Engineer: This site mixes hydrophobic side chains and exposed strand backbone with charged residues, so a binder has to bury the greasy parts without stranding polar groups. The target is a serine/threonine-protein phosphatase from Aphidomorpha.

Target sequence: MDDMSRKSCTDDDIVEGLLGAAGRLCDESRIRTLCVDARRAFLRQPMLLRLQAPIKVVGDLHGQFCDLIRLFDVTGRPPKADFLFLGDFVDRGPQSIEVITLLLALKIRYPENVHLLRGNHECRAVNIRYGFYRECRSRYGLLAGTRLWRAFNRTFDCMPVAAVISGLIFCTHGGLSPDLQHMAQIDRIRRPTTVPRRGMLCDLLWSDPAAVPIQGWRKNVRRNVSYVFGADRVADFLSRFRLQMVVRAHQCVDGGYQYFAGRKLVTVFSAPNYNGYGFPGAIMSVSKHFECTFQLIPIVAATHKRRISVRRTASKKPKLC

Starting minibinder: MKTEKVPSFLKERAKKKFGANAEISALKVDGKERFYSLFYRDKNGEQSFFLARNLKELKERLE

Predicted complex (target, then binder):
């Protein structure tokens, strides 16, 4: 019935429409078809991706579609560069539908160059509350918007949750888990799945490095879920799994990226001026020779900050996202 | 969890090639130095780094 050239043209049309000057979004029915194709693409991949440098690593986007376009202007576009997105495509910002629709279309068109990890906001229990559901209903109406929102969440339930770049760099949205003892545990997570309230999958998407020096694991009181972990847990993880670096997102940080644990972990956040905090976004580029550099995504004057002097003083500590 | 020992001549090469603020750290595996990271401030002021899987790779990057 359908041939490969028709599917390619459909995916190309979605990408061309969103990357064009007007940023046009297609109708709900086409996005739902895209979601079916994306589910299949994710299920062909393992839960733990094994990727090769060179590759660019992108943190949270939170519906900031114009900033995603600027990110591509700064660092290049698929397929000329490979990309690993660490999750949190939706919620908070104004154009979650454009962000996730573009990225799913790019994943399908360039499956070897575009890699998408699940964040904690790619979960129906979260994105019903933090903007995405409301955006879907507002833009497509109650019935069509709810169908679209459900289609996206069925797709999210199939996304991989971690990656290792060139056998050196462990990547996940949130962080580490006390339950993660063997990498094979990640691949044994059956999909589709929701994000449970506890356990390894929960922790990979929700945990944070501790804001103050601690040893071991402590309850993540600020999030009321999962843990915060000390620098000792990062060092132990890297030694046990013979890795050199942890890269994660999940927290808005001053300057777009922030080191932890003697620079054994880095947080990357890619939504500039998120929630008016006045910080740039950042992208980490990994070369084939394992040189890791950062490009900043500047704040555009039209997204002008509010009163941020107090927030800037407190900005040394990561912000919850 | 402190930086593991790194030969002084490599630290000096790092500073000559990547600037006075360049720092090498090593991650101990099985009680031996195994992996190396070299951190430096790039031309744009960002804190960049590279990873080496062993001492030979580190030496090659510093040549």
């Amino acid at each position: 019935m359908d041939d490969m050239s028709r599917k390619s043209c459909t995916d190309d049309d979605i990408v061309e429409g969103l990357l064009g000057a007007a940023g046009r979004l297609c109708d709900e029915s086409r996005i739902r078809t895209l979601c079916v194709d994306a589910r299949r693409a994710f299920l062909r991949q393992p839960m733990l991706l094994r990727l090769q440098a060179p590759i660019k690593v992108v943190g949270d986007l939170h519906g900031q579609f114009c900033d995603l376009i600027r990110l591509f202007d700064v660092t290049g576009r698929p397929p000329k560069a490979d990309f690993l997105f660490l999750g949190d495509f939706v919620d908070r910002g104004p154009q979650s539908i454009e962000v996730i629709t573009l990225l799913l279309a790019l994943k399908i068109r360039y499956p070897e160059n575009v890699h998408l990890l699940r964040g904690n906001h790619e979960c129906r229990a979260v994105n019903i509350r933090y903007g995405f559901y409301r955006e879907c209903r507002s833009r497509y109406g109650l019935l069509a918007g709810t169908r679209l929102w459900r289609a996206f969440n069925r797709t999210f339930d199939c996304m991989p949750v971690a990656a290792v770049i060139s056998g050196l760099i462990f990547c996940t949205h949130g962080g580490l888990s006390p339950d993660l003892q063997h990498m094979a545990q990640i691949d044994r997570i059956r999909r589709p799945t929701t994000v449970p309230r506890r356990g390894m999958l929960c922790d990979l998407l929700w945990s944070d490095p501790a804001a103050v020096p601690i040893q071991g694991w402590r309850k993540n009181v600020r999030r009321n879920v999962s843990y915060v972990f000390g620098a000792d847990r990062v060092a132990d993880f890297l030694s046990r799994f013979r890795l050199q670096m942890v890269v994660r997102a999940h927290q808005c940080v001053d300057g777009g990226y922030q080191y932890f644990a003697g620079r054994k972990l880095v947080t990357v956040f890619s939504a500039p001026n998120y929630n008016g905090y006045g910080f740039p976004g950042a992208i980490m580029s990994v070369s084939k020779h394992f040189e890791c550099t950062f490009q900043l995504i500047p704040i555009v004057a039209a997204t002008h900050k509010r009163r941020i002097s107090v927030r800037r003083t407190a900005s040394k500590k990561p912000k919850l996202c | 969890m402190k930086t593991e020992k790194v030969p002084s001549f490599l630290k000096e090469r790092a500073k000559k090639k990547f600037g006075a603020n360049a720092e090498i750290s090593a991650l101990k595996v099985d009680g031996k130095e195994r992996f190396y990271s070299l951190f430096y401030r790039d031309k744009n002021g960002e804190q960049s780094f590279f990873l080496a899987r062993n001492l030979k790779e580190l030496k090659e990057r510093l040549e």

Analyst: Every structure and binding effect here is predicted from modelled interfaces, not measured. Residues numbered up to 63 are the binder's, and higher numbers are the target's. Each round is compared with the parent sequence, the best design so far.

Engineer: Does R61->S reduce affinity for the target?

Analyst: No, predicted affinity stays about the same. R61, on the second helix, forms a salt bridge with target E291. Serine makes no lasting contact, so the bridge appears dispensable.

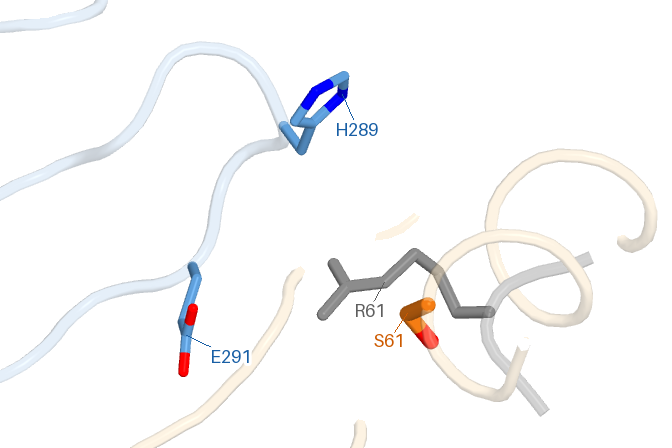
R61->S near target H289 and E291, with the old side chain gray, the new one orange and target residues blue. Each close-up shows one of several predicted models, with close polar atoms joined by dashes; the text counts only contacts that most of the models share.

Engineer: S48->E with F49->K: good idea or bad idea?

Analyst: Bad idea; predicted binding collapses. On the third strand, S48 rests against target T293 and F49 against M245, Y259, M284, C292 and F294. The variant cannot be placed reliably. Burying lysine's charge there may be costly, but either replacement could be responsible.

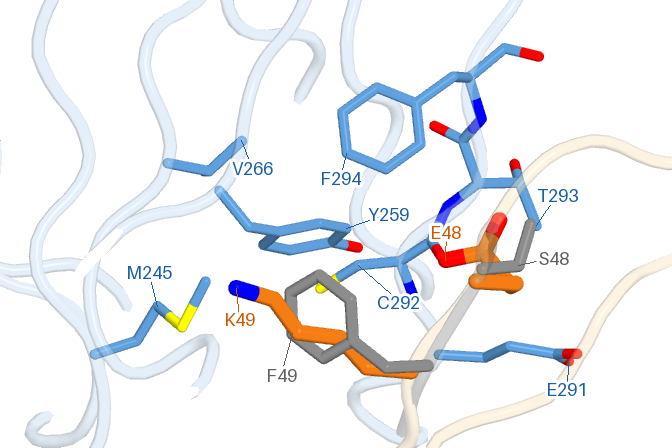
S48->E and F49->K laid onto the earlier pose, near target M245, Y259 and T293.

Engineer: Before I order Q47->P, does it hurt binding?

Analyst: Yes, predicted binding suffers badly. Q47's backbone hydrogen-bonds to target Y257 and Y259. Proline touches only Y257, and F39 and E46 lose packing too. Lacking an amide hydrogen, it probably disrupts this end of the third strand.

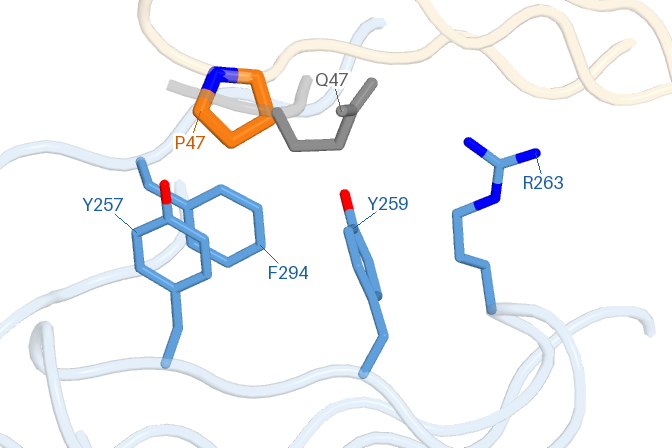
Q47->P beside target Y257 and Y259.

Engineer: Verdict on E46->M with Q47->K?

Analyst: Neutral, as modelled. Methionine trades E46's hydrogen bond to target Y257 for extra packing on F294, and lysine keeps the backbone bonds at 47. That suggests the backbone there matters more than the side chain.

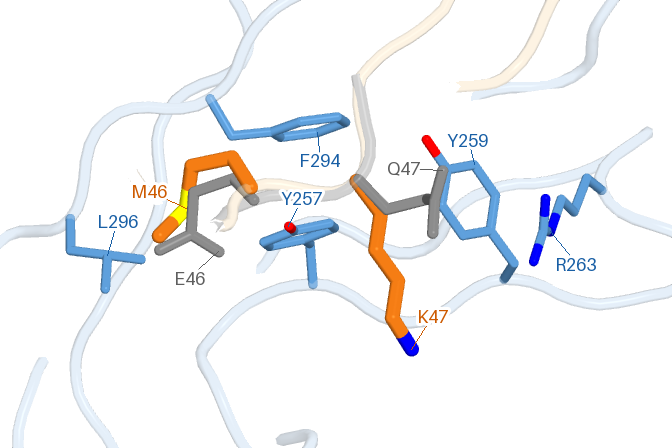
E46->M and Q47->K near target Y257, Y259 and F294.

Engineer: Does the binder do better with R34->K and R53->Y?

Analyst: No, its predicted binding is far worse. Position 34 has no stable target contact either way. In the loop after the third strand, R53 lies against target L168 and F290, while tyrosine keeps only L168. That loss may matter, though neither replacement is tested alone.

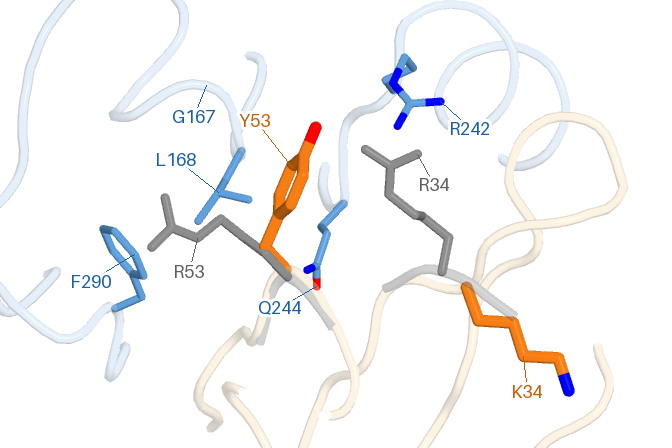
R34->K and R53->Y with target L168, Q244 and F290.

Engineer: Suppose someone swaps in L27->K and K28->R. Is that an upgrade?

Analyst: No, more of a wash in the predictions. Both original residues, on the first strand, only graze the target. K27 gains a hydrogen bond to the backbone of L243, while R28 finds no regular partner.

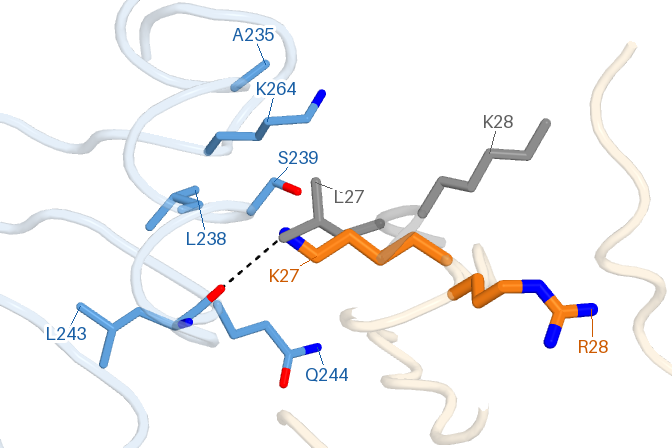
L27->K and K28->R near target L238, S239 and L243.

Engineer: Does E23->S with R61->M reduce affinity?

Analyst: No, computed affinity is largely unchanged. The salt bridges from E23 to target R263 and from R61 to E291 both disappear. Water competes for exposed charges, which may explain why these pairs are worth little.

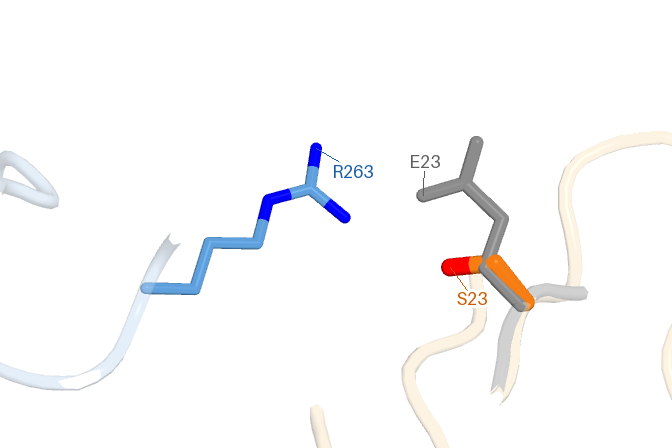
E23->S beside target R263.

Engineer: D30->N: good idea or bad idea?

Analyst: Neither, really; predicted binding holds steady. This loop residue gives up its salt bridge with target R242 but still leans on it, so the charge seems optional.

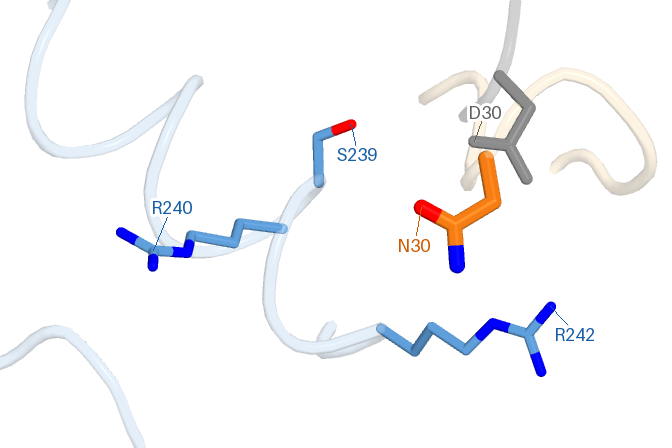
D30->N near target S239, R240 and R242.

Engineer: Before L51->H goes on the order sheet, does it hurt?

Analyst: Yes, expected binding falls sharply. L51 nestles against target I169 and Q244 while its backbone pairs with F290. With histidine, no dependable pose emerges. A rigid, polar ring probably fits poorly where leucine sits.

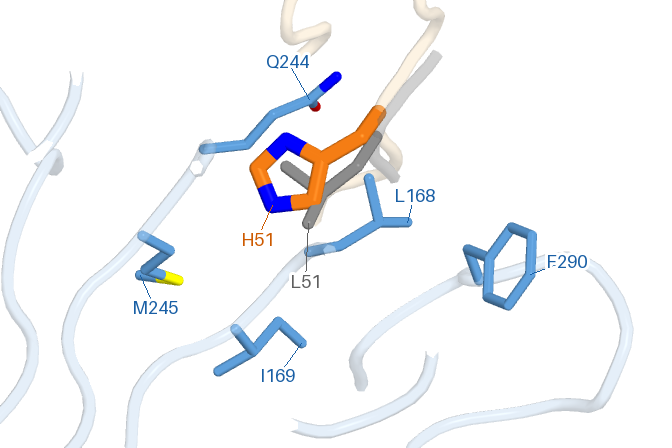
L51->H among target I169, Q244 and F290.

Engineer: Verdict on F49->T?

Analyst: Beneficial, by prediction, and it joins the parent sequence. Threonine gives up much of the ring's packing but keeps contact with target M245 and the backbone pairing with C292, and it hydrogen-bonds to Y259. Elsewhere, F35 reaches L168 and S37 bonds to Q244. A small, uncharged, strand-favoring residue may let the sheet settle more snugly.

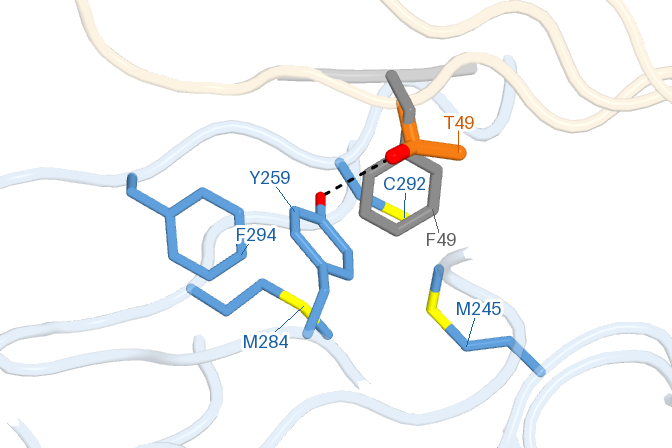
F49->T among target M245, Y259, C292 and F294.

Engineer: Does it bind better with F39->W?

Analyst: No, about the same in the model. Either ring rests on target R263 from the second strand. Tryptophan finds no new partner, and the hydrogen bonds from Y36 and S37 to Q244 drop out at little apparent cost.

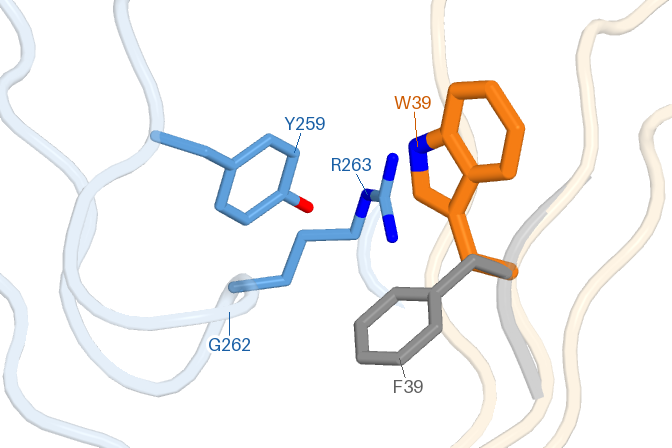
F39->W near target Y259 and R263.

Engineer: Would S48->T with L51->F be an upgrade?

Analyst: No, a large predicted downgrade. T48 makes firmer contact, with target E291 and T293, but F51 loses I169. L27, K28 and F35 also lose contacts around L238 to R242. The bulky ring may prop the binder away, though this round cannot separate the replacements.

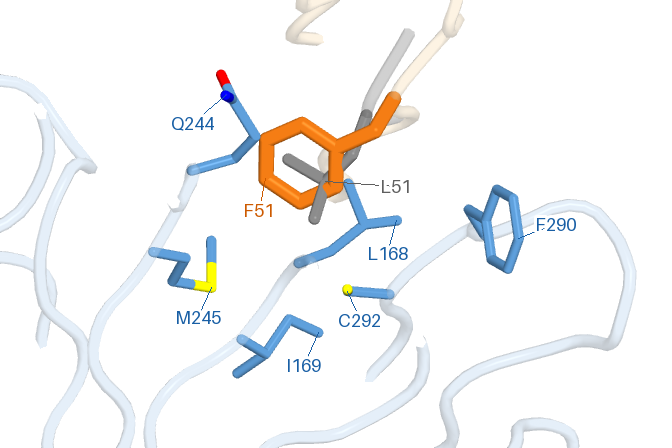
L51->F among target I169, Q244, M245 and C292.

Engineer: Does V29->T with D30->E reduce affinity?

Analyst: No, the pair raises predicted affinity, and both are carried forward. T29 adds target S239 to valine's contact with R242. E30 keeps the backbone pairing with S239, gains another hydrogen bond there and packs against S239 and R240. E33 now rests on R242 as well. A closer fit to this helix end may explain the gain, but neither replacement can take sole credit.

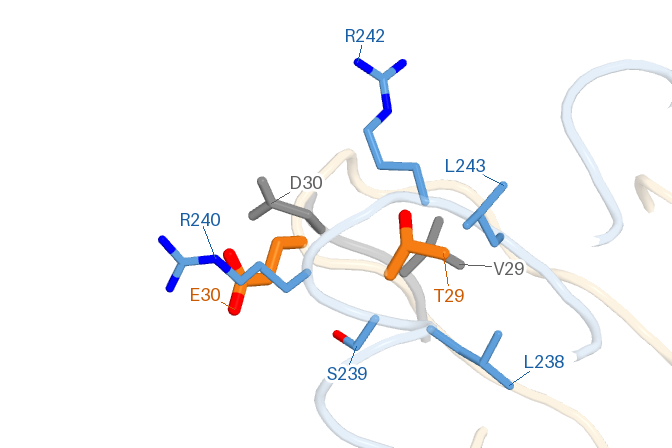
V29->T and D30->E near target S239, R240 and R242.

Engineer: E33->A with F50->I: good idea or bad idea?

Analyst: Bad idea; modelled binding drops. Alanine forfeits E33's packing and salt bridge with target R242. Isoleucine still touches E291 as phenylalanine does, but Y40 loses its packing there and A52 its backbone bond to Q244. Either replacement could be the cause.

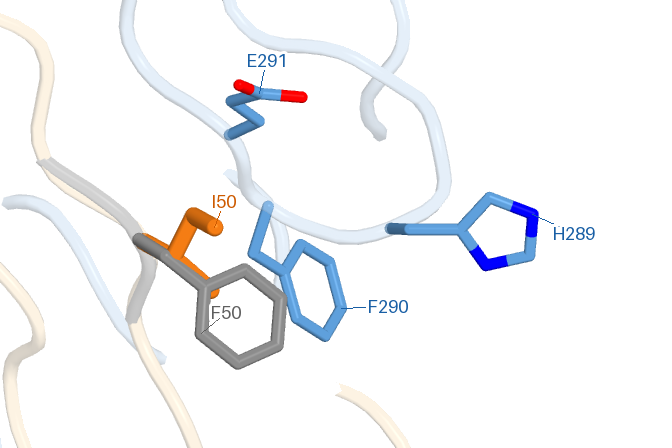
F50->I beside target H289, F290 and E291.

Engineer: Before I order K2->S with Q47->F, does that hurt binding?

Analyst: No, it is predicted to be essentially neutral. Position 2 has no persistent target contact either way. F47 loses glutamine's packing but keeps the backbone bonds to Y257 and Y259, again suggesting that the backbone is what counts.

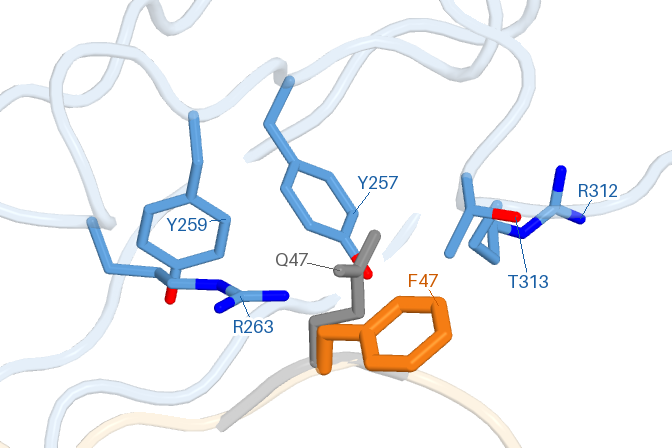
Q47->F near target Y257 and Y259.

Engineer: Verdict on L51->F alone?

Analyst: Strongly detrimental, as computed, so it needs no help from S48->T to do harm. The backbone pairing with target F290 survives, but contact with I169 is lost again, and L27, T29 and F35 slip off L238, S239 and R242 respectively. Shape seems to matter here as well as hydrophobicity.

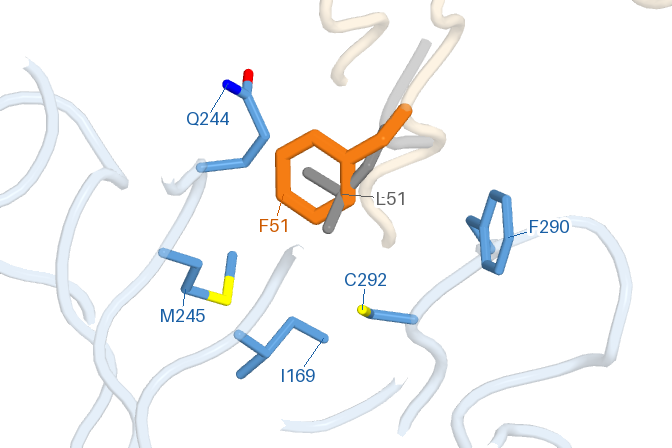
L51->F with target I169, M245 and F290.

Engineer: Does the current parent sequence bind better with F39->W?

Analyst: No, the prediction is again about the same. Tryptophan rests on target R263 as phenylalanine does. E46 loses packing on Y257 and Q47 its backbone bond to Y259, without an evident penalty.

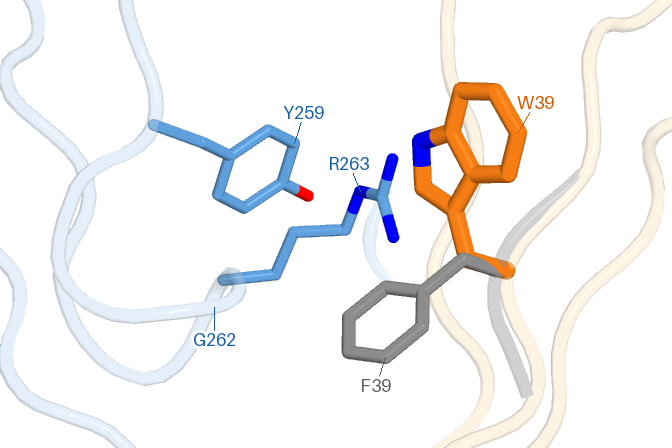
F39->W beside target G262 and R263.

Engineer: Which design comes out best?

Analyst: The one carrying V29->T, D30->E and F49->T. It is predicted to bind better than the start, with a confidently modelled interface.

Final sequence: MKTEKVPSFLKERAKKKFGANAEISALKTEGKERFYSLFYRDKNGEQSTFLARNLKELKERLE

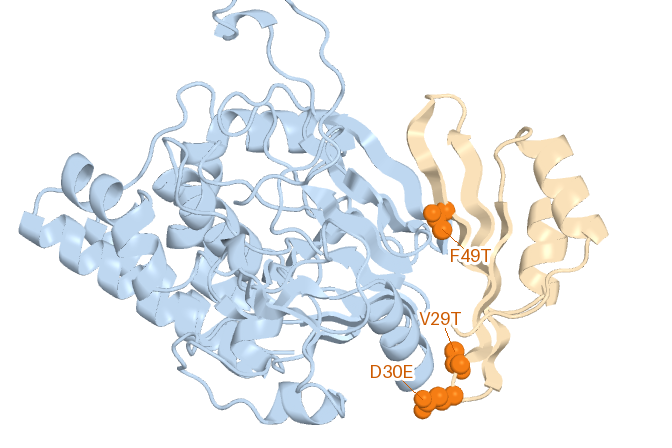
The whole final complex, with the target pale blue, the binder pale orange and the side chains that differ from the start as orange spheres.

Engineer: So what does this target want from a binder?

Analyst: The predictions favor a strand that pairs with target F290 and C292 through the backbones of binder positions 51 and 49. They favor leucine at 51, reaching I169, and small, uncharged threonine at 49, bonding to Y259. Position 47 accepts varied side chains, provided its backbone can still hydrogen-bond. At the target's helix end, T29 and E30 are favored together, and an aromatic ring of either size tried suits position 39.

They argue against proline at 47 and histidine or phenylalanine at 51. Charges at 48 and 49, R34->K with R53->Y, and E33->A with F50->I also fare poorly, though only as pairs. The salt bridges from positions 23 and 61 look expendable, so the predictions put backbone pairing and close fit first.